Interviewer: The target is a bacterial cytoplasmic protein: MFDKRDLVRLANMKMPFGKYSGRVLIDLPEPYLLWFAKQGFPDGELGRLLALTLEMKIEGLEEVIRPLKGFSLDAQA

The starting antibody Fv, numbered sequentially along each chain, is: VH: QVQLVQSGAEVKKPGASVKVSCKAFGYTLTKSSIHWVRQAPGQGLEWVGWIYFYIGRTNYAQKFQGRVTMTRDTSISTAYMELSRLRSDDTAVYYCARASKDNYAMGIWGQGTMVTVSS VL: DIQMTQSPSSVSASVGDRVTIACRASESVLNYLNWYQQRPGKAPQLLIYAASSLQSGVPSRFSGSGSGTDFTLTINSLQPEDFATYYCQQRKSFQRTFGGGTKLEIK

Predicted starting complex, target first:
């Protein structure tokens, strides 16, 4: 269902705009994410990751994500 | 206090579809996940999928992807599961179950709906 | 998918006995493991969530232990109403999976 690399992104990528600009995606409030679910998520990777963030919170799995803060996907580049 | 009441038994032919309903009484399902779990005669439990009642988002077991659709009607506190292209090994009791944010476990179950697919 | 393997598949025991049921995951599920009881002809009922937390209304003779890949359900001082089938279920993955079940029968 989800890519393990996406879990690292949820823990480290920052919201690029809006009320919570600069906040790490997994730290976005659930009501804010639910608002996107009703209005429509942004196109592209950000919208996909916001939807995944919401699903992790709905399923009570965000504690899987929090230990991944500070990890990098660029190790092999 | 929350009670889930499912629709009655169904007999179907191979290739048909079945739609099972699951109505909540005594509580709203707004922040609940409704899971569907089936049990073939004499067999164990098999997870089919879930729907998050508030926004209608779904997640299906890989085995059922492309054959199952889960929906809900918030105005009557009812969840639905539709399984298409039925075959004889889909014969089972189909349960709905509610999970809440308290523990994310299936704490409340419907009575089950027998679906028989006769060849 | 994460495969859940229960053992034994069945066990015979007497009222008053202590019974232990094992559940093994094919990969770590941390503590995201639930136990359910299903009496004959009835819907399943939640016993334990988060590996070891007892659901409200469940007698204290039931206990769960383990984490990661190896989990145990223990029933102390078996009662007549405990003769049922027991299932473990992981929820670490979006793809929930159940164990094959352990049928507890009266000796």
């Amino acid at each position: 269902m989800f890519d393990k690399r996406d879990l690292v992104r949820l823990a480290n990528m920052k919201m690029p705009f809006g009320k919570y600009s600069g906040r790490v995606l997994i730290d976005l409030p659930e009501p804010y994410l639910l608002w996107f679910a009703k209005q429509g998520f942004p196109d592209g990777e950000l919208g996909r990751l916001l939807a995944l963030t919401l699903e992790m919170k709905i399923e009570g799995l965000e504690e899987v994500i929090r230990p991944l803060k500070g990890f990098s996907l660029d190790a092999q580049a | 206090q929350v009670q889930l009441v499912q629709s009655g038994a169904e007999v179907k032919k191979p290739g048909a579809s079945v739609k099972v309903s699951c109505k909540a009484f005594g509580y709203t399902l707004t922040k609940s996940s409704i899971h569907w779990v089936r049990q073939a005669p004499g067999q164990g439990l098999e997870w089919v999928g879930w729907i998050y009642f508030y926004i209608g988002r779904t997640n299906y077991a890989q085995k059922f992807q492309g054959r199952v659709t889960m929906t809900r009607d918030t105005s009557i506190s009812t969840a639905y599961m539709e399984l298409s292209r039925l075959r004889s090994d889909d014969t089972a009791v189909y349960y709905c179950a509610r999970a809440s944010k308290d523990n994310y476990a299936m704490g409340i179950w419907g009575q089950g709906t027998m679906v028989t697919v006769s060849s | 998918d994460i495969q859940m393997t229960q053992s034994p598949s069945s066990v015979s025991a007497s009222v008053g006995d202590r019974v232990t049921i094992a559940c093994r995951a094919s990969e770590s599920v941390l503590n995201y493991l639930n136990w359910y009881q299903q009496r004959p002809g009835k819907a399943p009922q939640l016993l334990i969530y988060a590996a070891s937390s007892l659901q409200s209304g469940v007698p204290s003779r039931f206990s769960g232990s383990g984490s990661g890949t190896d989990f145990t359900l223990t029933i102390n001082s078996l009662q007549p109403e405990d003769f049922a089938t027991y299932y473990c279920q992981q929820r670490k993955s979006f793809q929930r999976t159940f164990g094959g079940g352990t049928k507890l029968e009266i000796k």

Designer: All structures and outcomes here are computed predictions, not measurements.

Interviewer: What do the light-chain edits L:Tyr32Phe in CDR-L1 and L:Lys92Leu in CDR-L3 do?

Designer: They are expected to help, and this mutant becomes the incumbent, the design that further edits build on. L:Phe32 keeps the target's Leu61 and Val64 and adds Glu63 (target residues carry no prefix). L:Lys92 only grazes Leu61, whereas leucine rests against Phe2. Less polar side chains plausibly suit this largely hydrophobic patch, though neither edit is isolated.

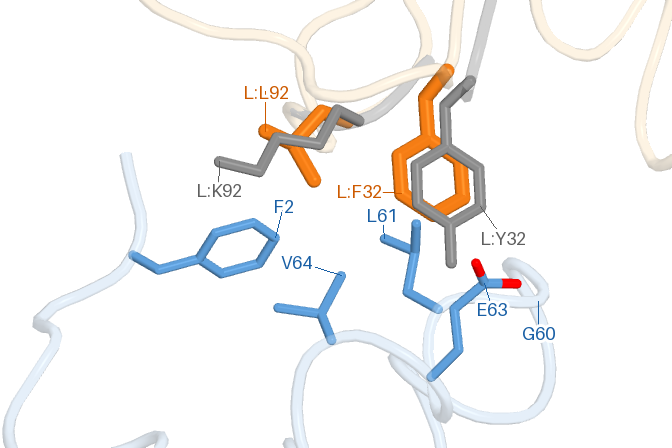
L:Tyr32Phe and L:Lys92Leu near Phe2, Leu61 and Val64, with old side chains gray, new ones orange and target residues blue. Throughout, dashed lines are the polar contacts of just the one model drawn; the text counts only contacts that most of the models share.

Interviewer: What about H:Lys101Phe in the heavy chain's CDR-H3, with L:Ser93Gly?

Designer: That is predicted to be deleterious. Phenylalanine loses the lysine's salt bridge to Glu30 and hydrogen bond to the Lys57 backbone, and finds no stable partner. In CDR-L3, glycine loosens the serine's contact with Met1.

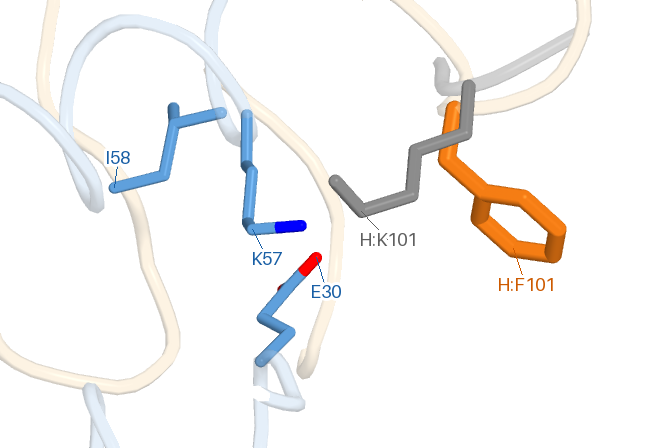
H:Lys101Phe beside target Glu30, Lys57 and Ile58.

Interviewer: And H:Tyr52Val in CDR-H2, with L:Phe32Met?

Designer: These are expected to hurt. Valine still meets Ile58 but has no hydroxyl to bond with Glu30, and methionine lets go of Val64. Hydrogen bonds from H:Trp50 to Glu59 and H:Lys101 to Lys57 also disappear.

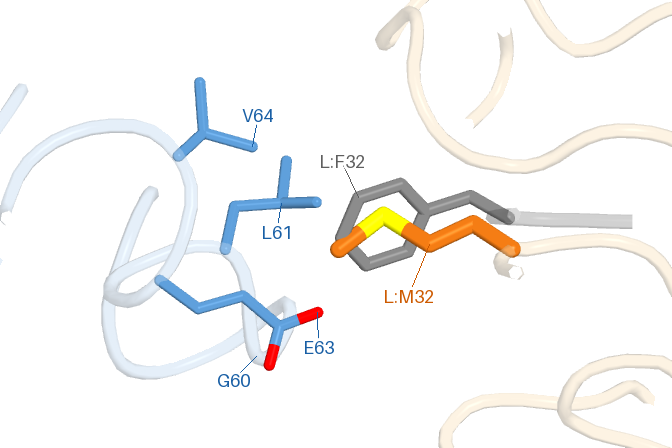
L:Phe32Met beside target Leu61, Glu63 and Val64.

Interviewer: How does H:Ser33Ala in CDR-H1 fare with H:Arg57His in CDR-H2?

Designer: The prediction is neutral, so the incumbent stays. Alanine gives up only a faint touch on Ile58. Histidine replaces the salt bridge to Glu55 with a hydrogen bond, which may partly compensate.

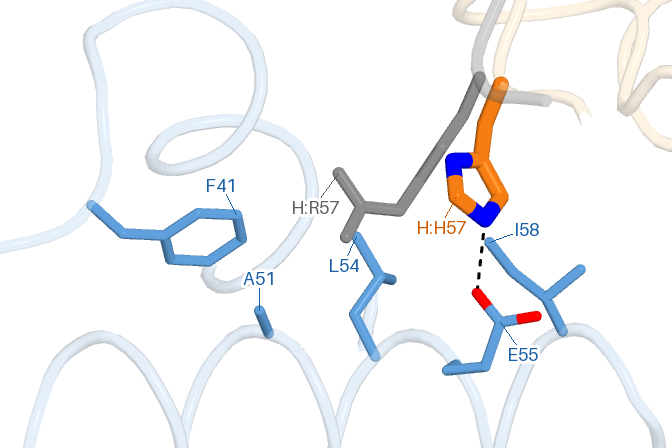
H:Arg57His near target Leu54, Glu55 and Ile58.

Interviewer: What of H:Ile55Leu in CDR-H2 and L:Glu27Phe in CDR-L1?

Designer: They are expected to make little difference and are not kept. Leucine adds Ala37 to the contacts with Leu34 and Lys38, and phenylalanine newly reaches Met1. H:Tyr52 loses its bond to Glu30, perhaps offsetting those gains.

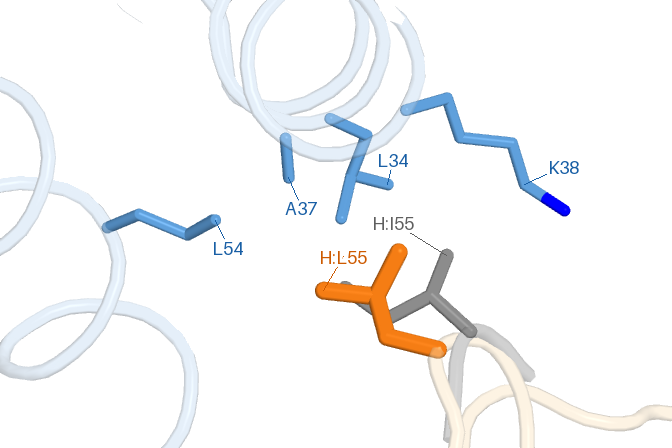
H:Ile55Leu near target Leu34, Ala37 and Lys38.

Interviewer: And H:Ser33Val with H:Tyr104Leu in CDR-H3?

Designer: This pair is predicted to be deleterious. Valine, like serine, only brushes Ile58. The tyrosine lies across Glu59 and Gly60, but leucine covers just Gly60, and H:Lys101 loses its links to Glu30 and Lys57. The ring may help position the loop.

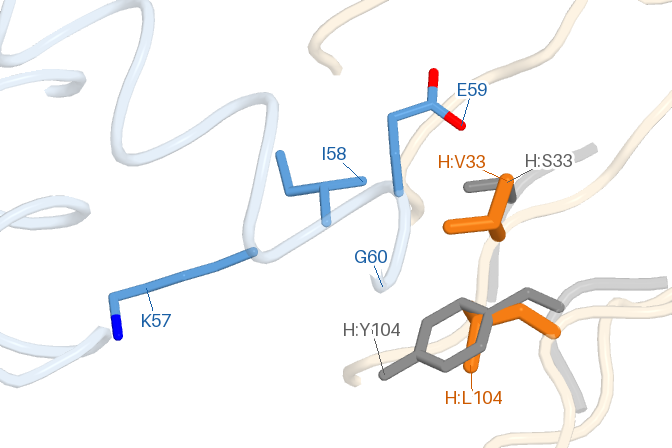
H:Tyr104Leu and H:Ser33Val around target Ile58, Glu59 and Gly60.

Interviewer: What happens with H:Ser33Leu and, in CDR-L3, L:Arg96Lys?

Designer: Together they are predicted to be beneficial, and both enter the incumbent. Leucine settles against Ile58, apparently supplying reach that serine, alanine and valine lack. Lysine preserves the salt bridge to Glu59. Elsewhere, H:Arg57 gains Leu54 and L:Leu92 gains Met1, while H:Lys101 loses its Lys57 bond. The credit belongs to the pair.

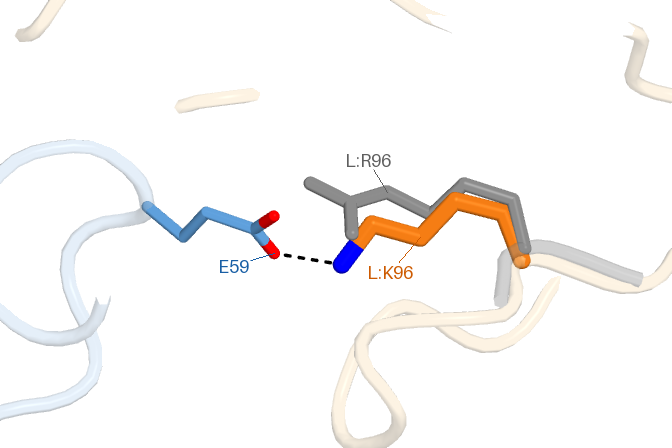
L:Arg96Lys beside target Glu59.

Interviewer: How about L:Phe32Tyr with L:Leu92Phe?

Designer: No real change is expected, so neither is adopted. Tyrosine keeps Leu61 and Val64 but drops Glu63, while L:Phe92 trades Met1 for Phe2 and Val64. The shifts may balance.

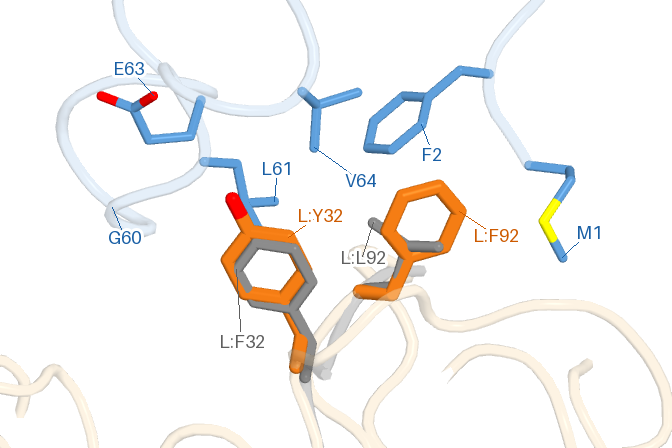
L:Phe32Tyr and L:Leu92Phe near target Met1, Phe2 and Val64.

Interviewer: And H:Asp102Glu in CDR-H3, with L:Phe32Leu?

Designer: This mutant is predicted to be neutral, and the incumbent stands. Neither acid engages the target steadily. Leucine only skims the ring's partners, but L:Leu30 gains Val64, L:Leu92 gains Phe2, and L:Arg91 forms a salt bridge with Glu63. Neighbors seem able to compensate here.

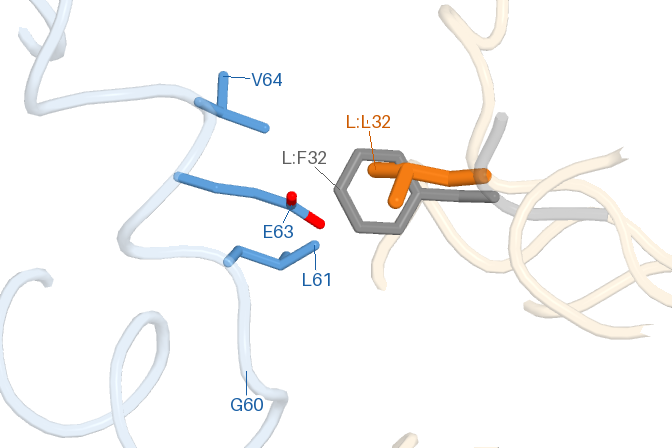
L:Phe32Leu beside target Leu61, Glu63 and Val64.

Interviewer: What comes of L:Phe32Arg with L:Phe94Leu in CDR-L3?

Designer: They are expected to hurt. L:Phe94 nestles among Phe2, Leu52, Glu55, Met56, Glu59 and Leu61, a site that the smaller leucine hardly reaches. L:Arg32 brings charge to a mostly nonpolar patch and retains only Leu61. H:Trp50 also loses Ile58.

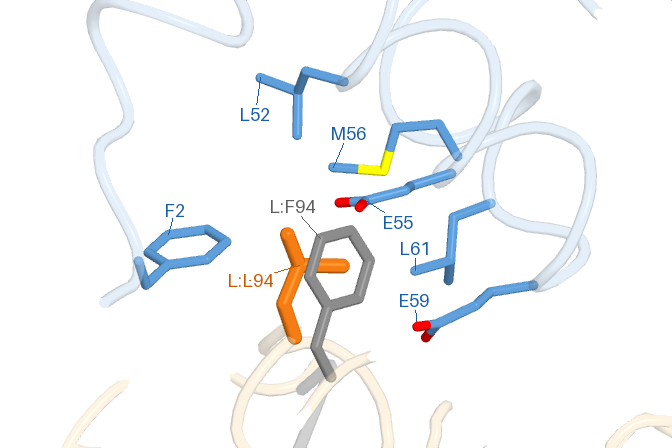
L:Phe94Leu among target Phe2, Leu52, Met56 and Leu61.

Interviewer: And L:Phe32Ala with L:Leu92Trp?

Designer: The predicted effect is deleterious. Tryptophan leaves Met1 and spreads over Phe2, Leu7, Leu61 and Val64, but alanine loses all the ring's contacts and L:Phe94 loses Leu61. Bulk at one position apparently fails to repay the losses nearby.

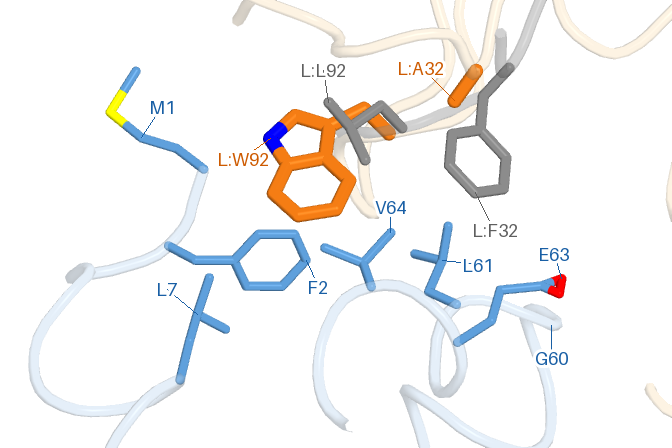
L:Leu92Trp and L:Phe32Ala near target Phe2, Leu7, Leu61 and Val64.

Interviewer: What about L:Leu30Phe in CDR-L1 and L:Arg91Lys in CDR-L3?

Designer: These are expected to hurt, though the contacts do not explain why. Lysine keeps the hydrogen bond to the Glu59 backbone, and phenylalanine loses only a glancing contact with Val64.

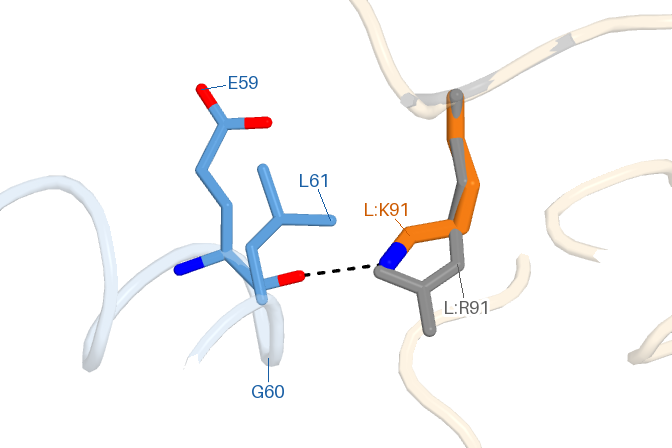
L:Arg91Lys beside target Glu59, Gly60 and Leu61.

Interviewer: How do H:Tyr52Ile and L:Phe94Tyr fare?

Designer: They are predicted to be deleterious. Isoleucine keeps Ile58 but cannot hydrogen-bond to Glu30. L:Tyr94 bonds to Glu55 and keeps Phe2, yet loses Leu52, Met56, Glu59 and Leu61, suggesting that a hydroxyl fits this site poorly.

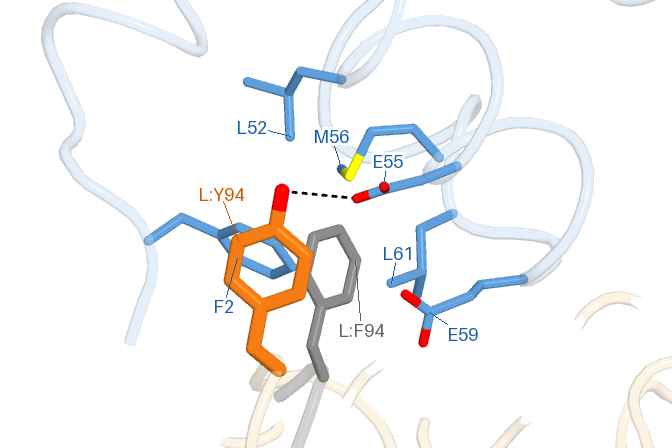
L:Phe94Tyr among target Phe2, Glu55 and Met56.

Interviewer: And H:Tyr104Gln with L:Arg91Gln?

Designer: The combination is expected to hurt. H:Gln104 holds Glu59 but not Gly60, and L:Gln91 loses the arginine's bond to the Glu59 backbone. Glutamine may lack the breadth of one and the reach of the other.

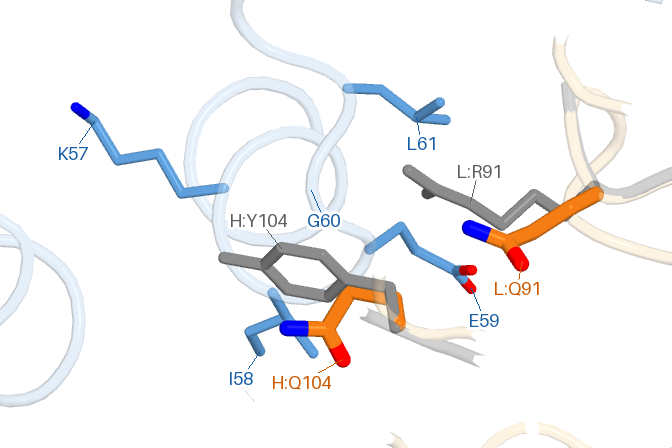
H:Tyr104Gln and L:Arg91Gln around target Glu59, Gly60 and Leu61.

Interviewer: What of H:Ile55Val with H:Ala99Ser in CDR-H3?

Designer: This mutant is expected to help and becomes the incumbent. Valine touches Leu34 as isoleucine does, and neither H:Ala99 nor H:Ser99 has a lasting target contact, so the contacts leave the gain unexplained.

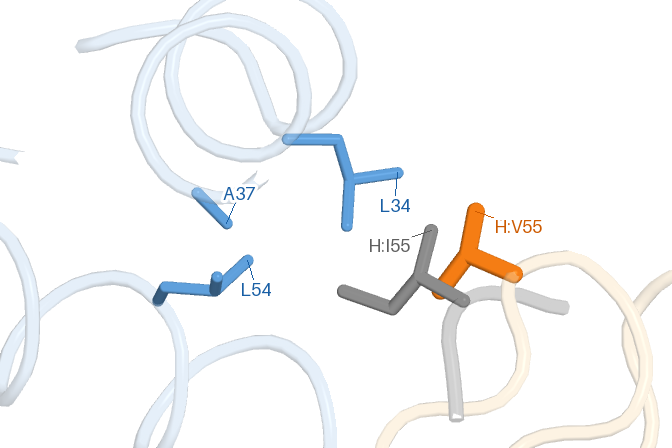
H:Ile55Val near target Leu34, Ala37 and Leu54.

Interviewer: And H:Arg57Ala with H:Tyr104Ile?

Designer: That is predicted to be strongly deleterious. Alanine abandons Leu54 and the Glu55 salt bridge, isoleucine merely grazes Glu59 and Gly60, and H:Lys101 loses its salt bridge to Glu30. Losing charge pairs and packing together may explain the size of the drop.

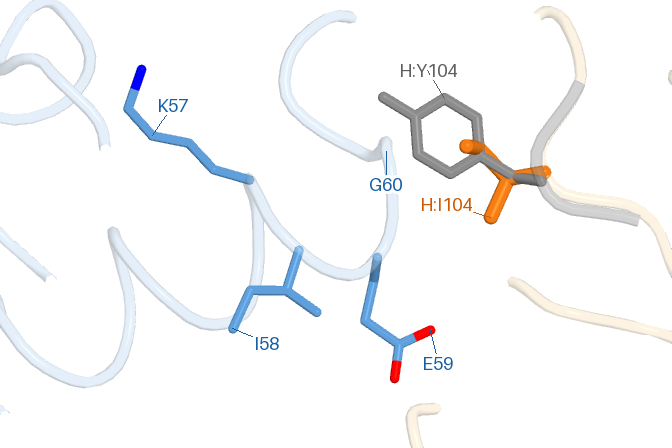
H:Tyr104Ile beside target Glu59 and Gly60.

Interviewer: What happens with H:Arg57Leu and L:Phe94Leu?

Designer: They are expected to hurt. H:Leu57 keeps Leu54 but has no charge to pair with Glu55. L:Leu94 loses Leu52, Met56 and Leu61, and new contacts from H:Val55 to Ala37 and Lys38 apparently do not compensate.

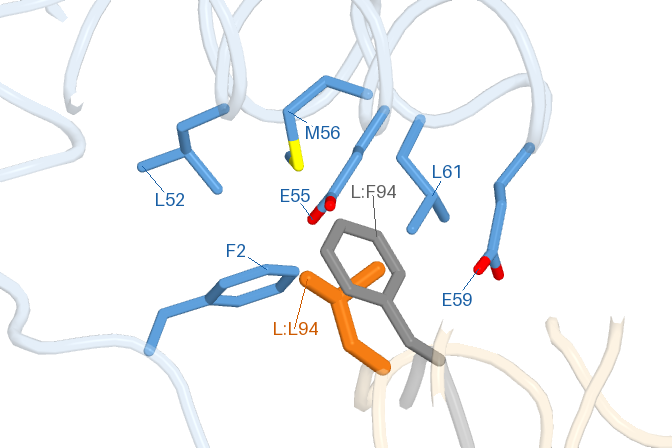
L:Phe94Leu near target Leu52, Met56 and Leu61.

Interviewer: And H:Tyr104His with L:Phe94Leu?

Designer: The prediction is deleterious. Histidine preserves the contacts with Glu59 and Gly60, while leucine again retains only Phe2, Glu55 and Glu59. That points toward the missing phenylalanine, without isolating it.

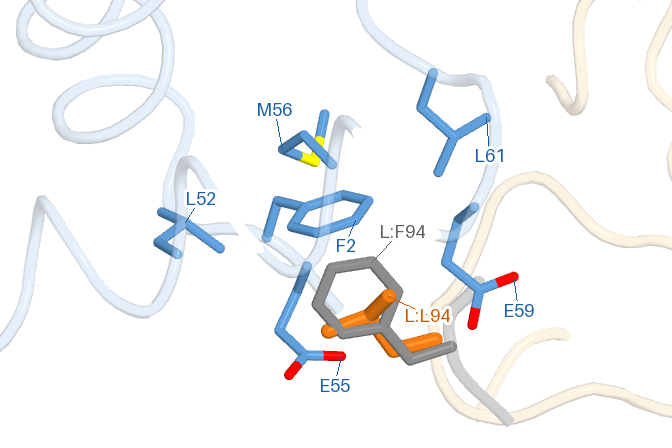
L:Phe94Leu near target Phe2, Glu55 and Glu59.

Interviewer: Which design comes out best overall?

Designer: The incumbent carrying H:Ser33Leu, H:Ile55Val, H:Ala99Ser, L:Tyr32Phe, L:Lys92Leu and L:Arg96Lys. It is predicted to be far better than the start, with a confidently modelled interface. Its sequence is: VH: QVQLVQSGAEVKKPGASVKVSCKAFGYTLTKSLIHWVRQAPGQGLEWVGWIYFYVGRTNYAQKFQGRVTMTRDTSISTAYMELSRLRSDDTAVYYCARSSKDNYAMGIWGQGTMVTVSS VL: DIQMTQSPSSVSASVGDRVTIACRASESVLNFLNWYQQRPGKAPQLLIYAASSLQSGVPSRFSGSGSGTDFTLTINSLQPEDFATYYCQQRLSFQKTFGGGTKLEIK

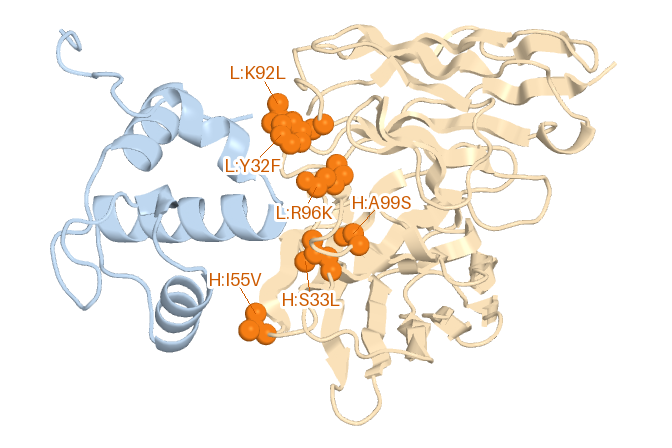
The final complex, with the target pale blue, the binder pale orange and side chains that differ from the start as orange spheres.

Interviewer: What does this target want from a binder?

Designer: The predictions favor hydrophobic packing flanked by partners for the target's acids, although paired edits make each preference an inference. For packing, they favor phenylalanine at L:94 against Leu52, Met56 and Leu61, leucine at H:33 and tryptophan at H:50 against Ile58, and tyrosine at H:104 over Glu59 and Gly60. Leucine or phenylalanine suits L:92 near Phe2, an aromatic ring or leucine suits L:32, and an aliphatic side chain suits H:55 beside Leu34.

Among the acids, Glu30 pairs with H:Lys101 and the H:Tyr52 hydroxyl, and Glu55 with arginine or histidine at H:57. Glu59 takes a positive charge at L:96, while L:Arg91 bonds to its backbone.

The predictions argue against removing those polar partners, shrinking or hydroxylating L:Phe94, replacing H:Tyr104, or putting alanine, methionine or arginine at L:32.